A nanobody against the helical surface of a Nif11 domain-containing protein

The surface covered by this nanobody is built from helices of a bacterial Nif11 domain-containing protein. It mixes aromatic and aliphatic side chains with polar and charged ones. The structures and binding outcomes described here all come from computer prediction, and none has been measured.

Target sequence: MLIQEILTKTGESTQSIVREHLMLQGFAKQSRYQAECALFEKKYGCTLDQFKQQLSVKEQENFVAEDDLLDWEYASAALEWWNDCLKSLRHVA

Starting nanobody: EVQLVESGGGLVQTGGSLRLSCTASGSFSIFKNMGWYRQVPGTQYELVAGINDAGRAIYEDSVKGRFTISRDNAKNTLYLQMNSLKPEDTGMYYCAGPNAALKLFSWGQGTQVTVSS

Co-folded model of the target and the binder:
């Protein structure tokens, strides 16, 4: 059985502080971007992929929907990023 | 174990540019997401920019439009192009990424960026 020991104030102490800060940021960011994605799904009644397809076949200008697409795509990417980050931080050995 | 080594930091004047690089000792493809983080003076670390394996980038609001993250899996290298630098961008910049296969979050030792007035 190999048990990792509590380390000195150097590398492991710094790693623990960084991990704690990132987990706190990650939970807040996850909550924010999950809510943003849900709001866009409710507003347009579709998934992000469906929304992108709808806008690509419409040739009419729609600045509101185009701005929302940018915001929705960003929120989706950020949510994915923080979900993966939090998973890895939970599994630090 | 994959090691990450940052480089490209230095002293630069306000409005200047720097390009940070992060090279992995092993295959970069084991990282689905990679990011640049910076230490806010005191104790807080924050994501500056992140990029996934499909090339989708995210940015902290204060650097959007000024910084560009990119990755080159063939060179096992992550980049951060920093333009229009401001004194508030001063800090220690870290390359990091979750390695879910090894259940690790890998960090470099950092590279200092100092932006003078």
């Amino acid at each position: 059985m190999l048990i990792q020991e509590i380390l000195t104030k150097t590398g492991e102490s710094t790693q623990s502080i960084v991990r704690e800060h990132l987990m706190l940021q990650g939970f807040a960011k996850q909550s924010r971007y999950q809510a943003e994605c849900a709001l866009f799904e409710k507003k347009y009644g579709c998934t992000l992929d469906q929304f992108k397809q709808q806008l690509s076949v419409k040739e009419q200008e729609n600045f509101v929907a185009e701005d929302d697409l940018l915001d929705w795509e960003y929120a989706s990417a950020a949510l994915e990023w923080w979900n993966d980050c939090l998973k890895s931080l939970r599994h630090v050995a | 174990e994959v090691q990450l080594v940052e480089s490209g930091g230095g002293l630069v004047q306000t409005g200047g540019s720097l390009r940070l690089s992060c090279t992995a000792s092993g295959s970069f493809s084991i990282f689905k997401n990679m990011g640049w983080y910076r230490q806010v003076p005191g104790t807080q670390y924050e994501l500056v920019a992140g990029i996934n394996d499909a090339g989708r980038a995210i940015y902290e609001d204060s650097v959007k439009g000024r910084f560009t993250i990119s990755r080159d899996n063939a060179k096992n290298t992550l980049y951060l192009q920093m333009n229009s630098l401001k004194p508030e961008d001063t800090g220690m910049y870290y390359c990091a990424g979750p390695n879910a296969a090894l259940k690790l979050f890998s960090w470099g030792q950092g590279t200092q960026v100092t932006v003078s007035s």

Residues are numbered sequentially along each chain, without an antibody numbering scheme. At the start, the binder's framework residues Tyr37, Tyr45, Leu47 and Trp107 together cover the target's Val18, Leu22, Trp81 and Trp82. Of the binding loops, CDR1 meets Trp81 and Asp84, CDR2 lies along Tyr74, Ala78 and Trp81, and CDR3 reaches Leu22, Cys85, Ser88 and Leu89. Each candidate is made from the working design, the best so far, and compared with it. Edits always refer to binder residues.

1. Asn33Ser, Met34Trp, Gly50Val and Ile51Met together give a much poorer predicted binder. Beforehand, Asn33 in CDR1 rests against the target's Trp81 and hydrogen-bonds to Asp84, while the other three residues only graze Trp81. The candidate has no reliably modelled position on the target, and the loss cannot be assigned to one edit.

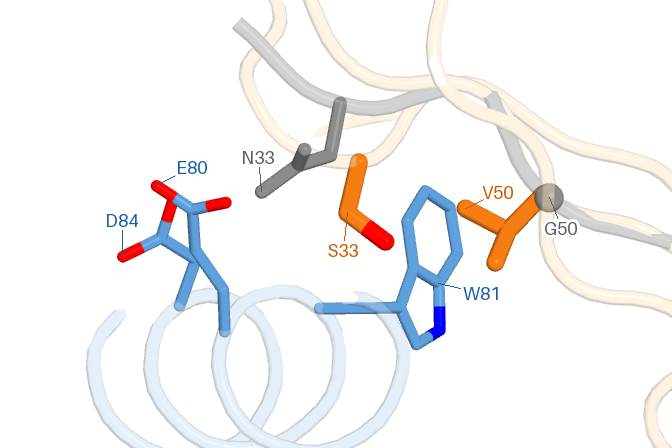
Asn33Ser and Gly50Val, overlaid on the earlier pose near target Glu80, Trp81 and Asp84, with old side chains gray, new ones orange and target residues blue. The close-ups each come from a single predicted structure, whose polar contacts are dashed; only those that persist from model to model count as bonds in the text.

2. The combination of Asn33Ile, Gly35Arg, Tyr59Thr and Pro98Phe is strongly disfavored by the calculation. It alters two CDR1 residues beside the target's Trp81, a CDR2 residue whose backbone bonds to Tyr74, and a CDR3 residue against Ser88. No dependable arrangement emerges, so the separate effects are unknown.

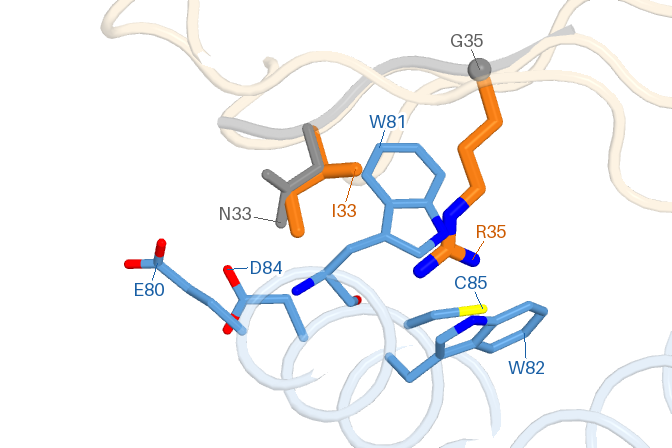
Asn33Ile and Gly35Arg, overlaid on the earlier pose near target Trp81, Asp84 and Cys85.

3. Gly50Leu is predicted to bind far worse. Gly50 in CDR2 lies at the edge of contact with the target's Trp81, and with leucine there the model cannot place the binder with confidence. Glycine's lack of a side chain may be what leaves room for the tryptophan ring.

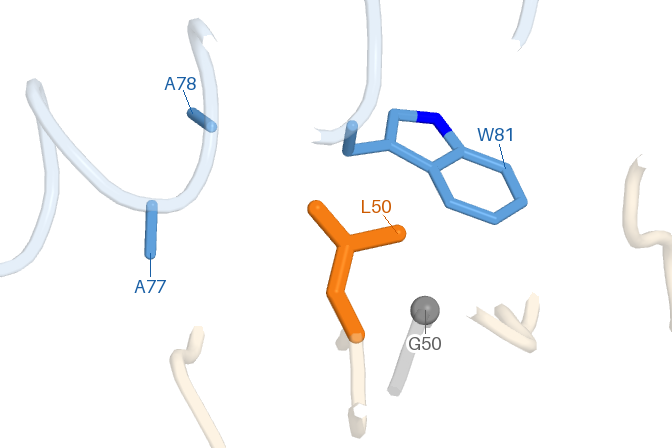
Gly50Leu near target Ala77, Ala78 and Trp81.

4. Phe105Asn is expected to enhance affinity greatly, and it enters the working design. The CDR3 phenylalanine lies against the target's Leu22, Cys85 and Leu89, whereas asparagine makes no consistent contact here. The binder shifts, and its Pro98 draws back from Ser88. Lost contacts alone do not explain a gain, but the bulky ring may have been holding the binder in a less favorable position.

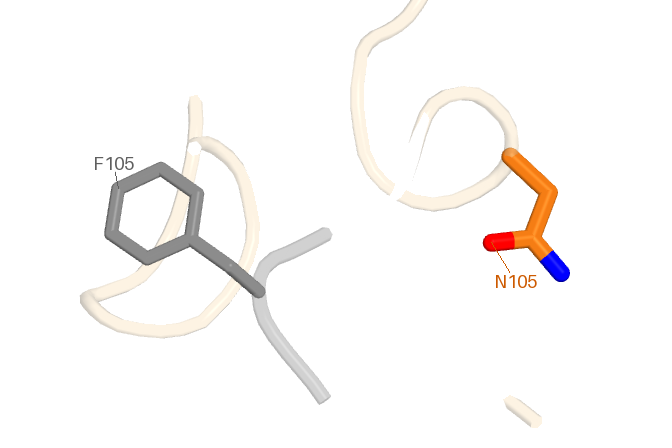
Phe105Asn, with the old binder overlaid on the new pose and no target residue close enough to draw.

5. Pro98Phe yields a better predicted binder and is carried forward. Where proline only brushes the target's Ser88, phenylalanine reaches from CDR3 to Trp81, Cys85 and Ser88. The backbones of the binder's Met34 and Ile51 also gain hydrogen bonds to Trp81, and Tyr37 meets Val18. The ring probably fills spare room and helps seat the rest of the binder. The same edit was part of candidate 2, in a different background.

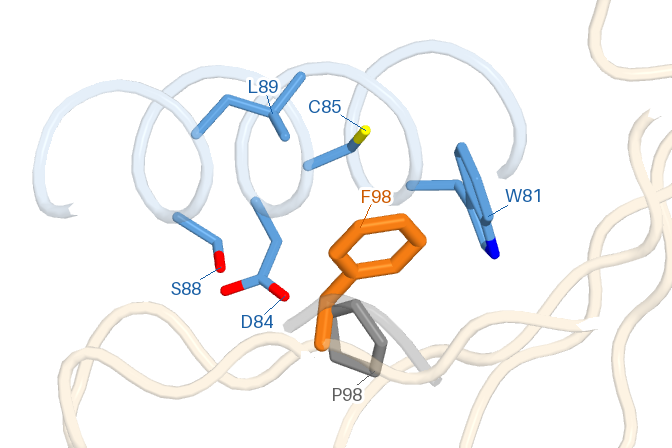
Pro98Phe beside target Trp81, Cys85, Ser88 and Leu89.

6. Gly50Lys is predicted to destabilize the complex severely. The glycine's light contact with the target's Trp81 gives way to a complex with no well-defined geometry. Lysine differs from leucine in charge and shape, so their similar outcomes point to a shortage of space.

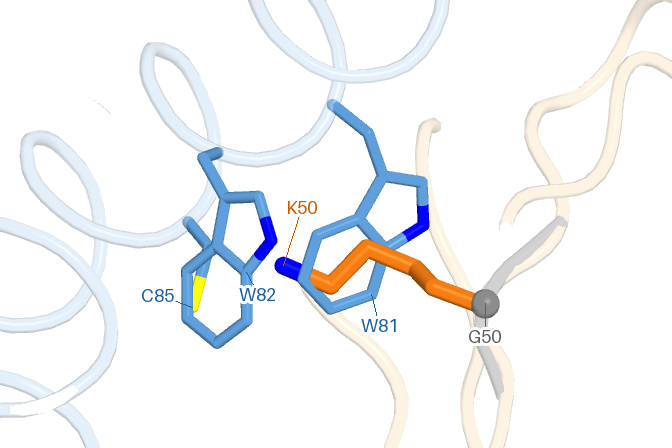
Gly50Lys, overlaid on the earlier pose near target Trp81, Trp82 and Cys85.

7. Phe98Leu is expected to reduce affinity. Leucine keeps the contact with the target's Cys85 but gives up Trp81 and Ser88. The bonds from the binder's Met34 and Ile51 to Trp81 disappear, as does the contact of Tyr37 with Val18. A smaller, branched side chain seems unable to do the work of the flat ring.

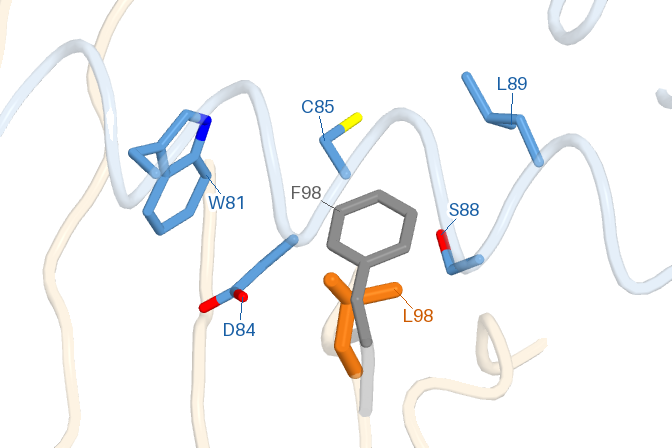
Phe98Leu beside target Trp81, Cys85 and Ser88.

8. Ile58Ala makes a poorer predicted binder. Isoleucine in CDR2 spans the target's Tyr74, Ala78 and Trp81, while alanine reaches only Ala78. The binder's Asn33 also loses its bond to Asp84. Leu47 gains contact with the target's Leu22, and the binder's Lys64 moves away from the like-charged Arg32, but these apparently do not make up for uncovering the aromatic rings.

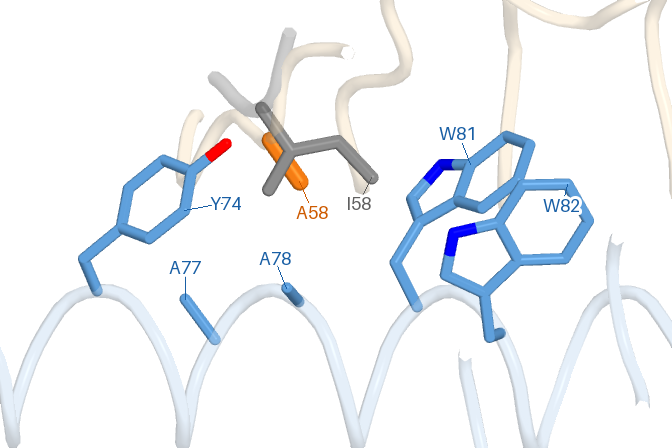
Ile58Ala among target Tyr74, Ala78 and Trp81.

9. With Asn33Val, Arg56Gly, Phe98Tyr and Asn105Asp, the binder is predicted to bind much worse. In the working design, Asn33 and Phe98 both touch the target's Trp81, Arg56 lies against Ala77, and Asn105 now hydrogen-bonds to the backbone of Ser88. Aspartate could not donate such a bond, but with four edits and no trustworthy structure, the cause remains open.

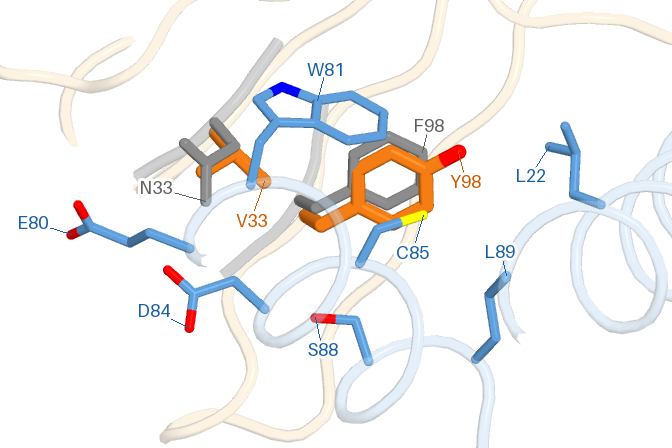
Phe98Tyr and Asn33Val near target Trp81, Asp84, Cys85 and Ser88.

10. The calculation strongly disfavors Asn33Trp. Asparagine fits against the target's Trp81 and bonds to Asp84, whereas the tryptophan variant finds no settled placement. The large ring may crowd this site. Size alone is a less likely account for the serine, isoleucine and valine variants, but those all came with other edits.

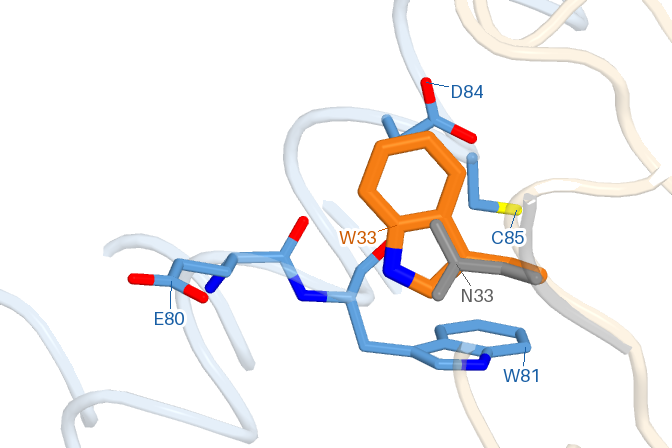
Asn33Trp, overlaid on the earlier pose near target Glu80, Trp81 and Asp84.

11. Tyr59Thr leaves predicted binding essentially unchanged, and the working design keeps tyrosine. This CDR2 position bonds to the target's Tyr74 through its backbone, which threonine does equally well, so the ring appears dispensable. The binder's Ile58 gains contact with Trp82 and Lys64 moves away from Arg32, without a net benefit.

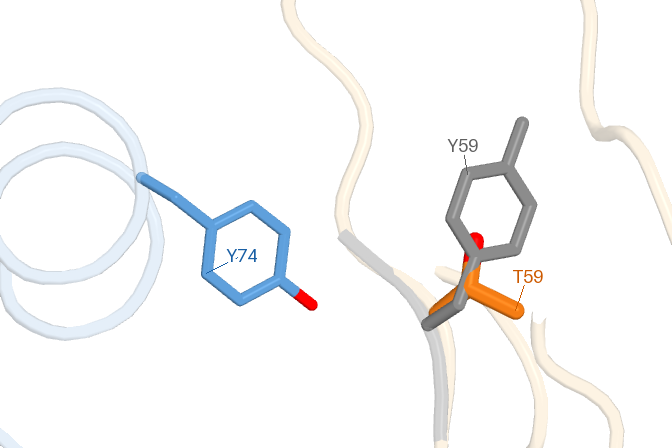
Tyr59Thr beside target Tyr74.

12. Tyr59Lys is predicted to bind worse. The backbone bond to the target's Tyr74 again survives, but in CDR3 the binder's Leu104 loses its backbone bond to Ser88. Added positive charge may be unwelcome in a region that faces the target's Arg32, although the local contacts do not explain the result.

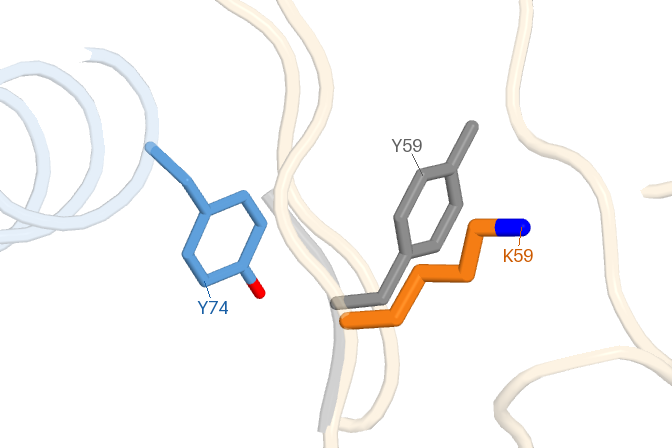
Tyr59Lys beside target Tyr74.

13. Gly35Leu is expected to reduce affinity sharply. Leucine in CDR1 presses against the target's Trp81, which glycine only skims. The binder gains contacts from Tyr45 to Gln25, Ile58 to Trp82 and Ala100 to Ser88, but loses those from Asn33 to Asp84, Met34 to Trp81 and Ile58 to Tyr74. The side chain probably wedges the binder out of its fit, and similar crowding could have affected Gly35Arg in candidate 2.

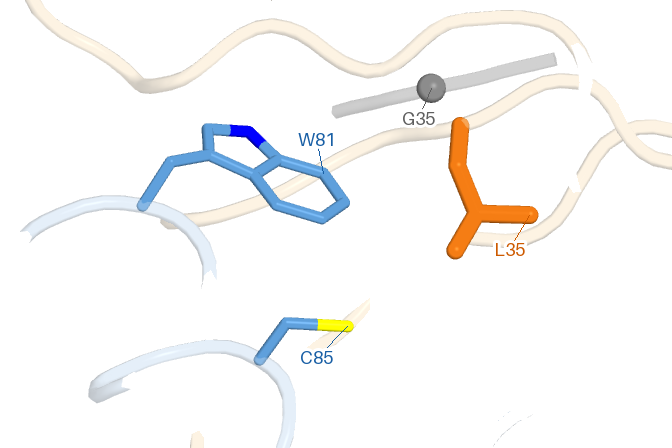
Gly35Leu beside target Trp81 and Cys85.

14. Phe98Met is predicted to destabilize the complex. Methionine touches the target's Trp81, Cys85 and Ser88 just as phenylalanine does, and the binder's Leu102 gains contact with Asp84, Lys87 and Ser88. Yet the supporting contacts of Met34, Ile51 and Tyr37 vanish, as they do with leucine at 98. This suggests that the ring's rigid shape matters beyond the neighbors it touches.

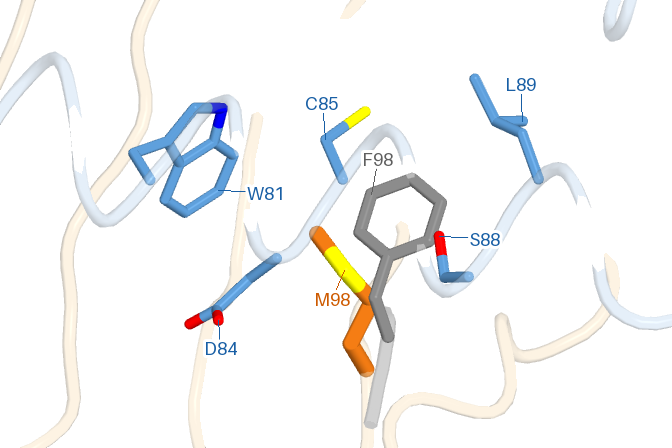
Phe98Met beside target Trp81, Cys85 and Ser88.

15. Phe28Leu, Asn99Ser, Leu102Lys and Leu104Ile are together favored by the calculation, and all four join the working design. In CDR3, Ser99 forms a backbone hydrogen bond to the target's Ser88, where asparagine only grazed Asp84 and Ser88, and Ile104 retains leucine's backbone bond to Ser88. Positions 28 and 102 have no lasting target contact before or after. The gain comes although Asn33 loses its bond to Asp84 and Met34 and Phe98 part from Trp81, so those contacts are not indispensable. The new bond may help, but no single edit can be credited.

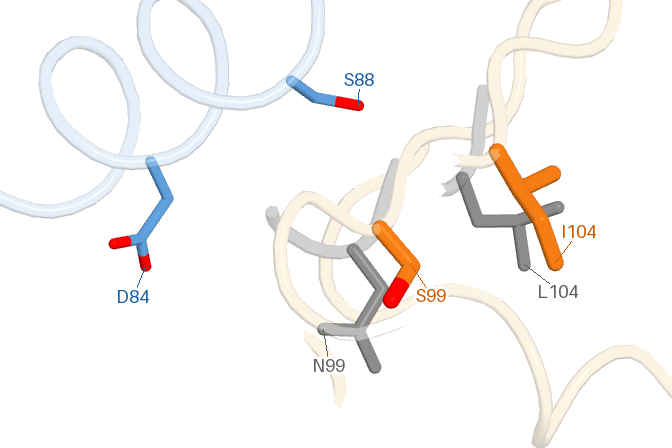
Leu104Ile and Asn99Ser near target Asp84 and Ser88.

16. Gly50Phe produces a far poorer predicted binder. In place of glycine's glancing contact with the target's Trp81, the model finds no convincing way to dock the binder. An aromatic side chain thus fares like the aliphatic and charged ones, consistent with a lack of room.

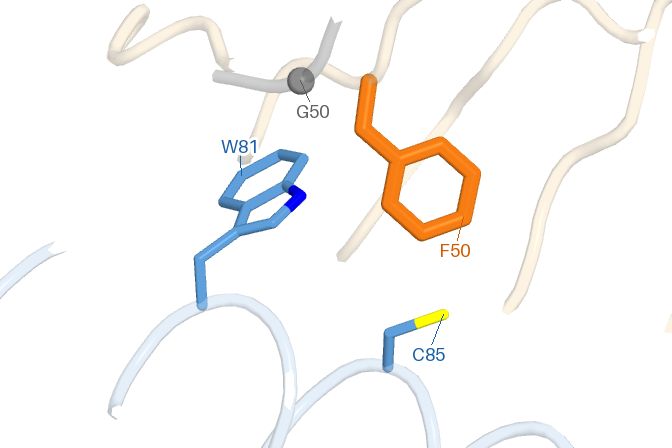
Gly50Phe near target Trp81 and Cys85.

The best design overall is candidate 15, which carries Phe28Leu, Pro98Phe, Asn99Ser, Leu102Lys, Leu104Ile and Phe105Asn. It is predicted to bind far better than the starting nanobody, and its interface is modelled with confidence.

Final sequence: EVQLVESGGGLVQTGGSLRLSCTASGSLSIFKNMGWYRQVPGTQYELVAGINDAGRAIYEDSVKGRFTISRDNAKNTLYLQMNSLKPEDTGMYYCAGFSAAKKINSWGQGTQVTVSS

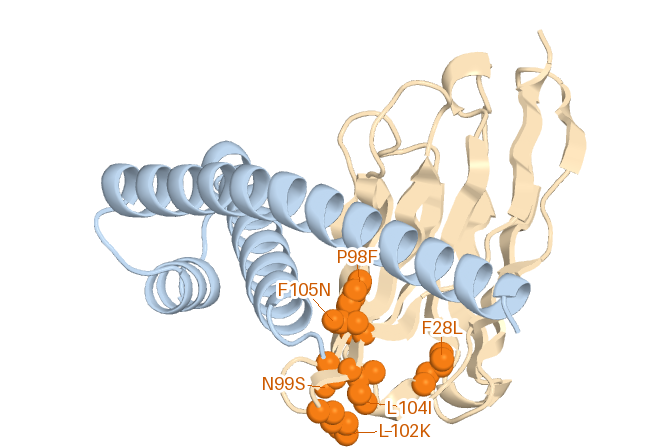
The final complex, with the target pale blue, the binder pale orange and side chains that differ from the start as orange spheres.

The predictions favor a binder that fits closely around the target's Trp81, with glycine at binder positions 35 and 50, a compact asparagine at 33, and a substantial nonpolar side chain such as isoleucine at 58 to cover Tyr74, Ala78, Trp81 and Trp82. In CDR3 they favor phenylalanine at 98, finally lying against Cys85 and Leu89, and a small polar asparagine at 105, which joins the backbones of residues 99 and 104 in hydrogen bonding to Ser88.

The framework supplies the rest of the modelled interface. The binder's aromatic Tyr37, Tyr45 and Trp107 cover the patch around Val18 and Leu22, Leu47 lies against Trp81 and Trp82, and acidic Glu60 and Asp61 pair with the target's Lys29 and Arg32, though none of these positions is tested by an edit. Position 59 contributes through its backbone and accepts tyrosine or threonine. The predictions argue against bulk at 33, 35 or 50, alanine at 58, lysine at 59, leucine or methionine at 98, and phenylalanine at 105.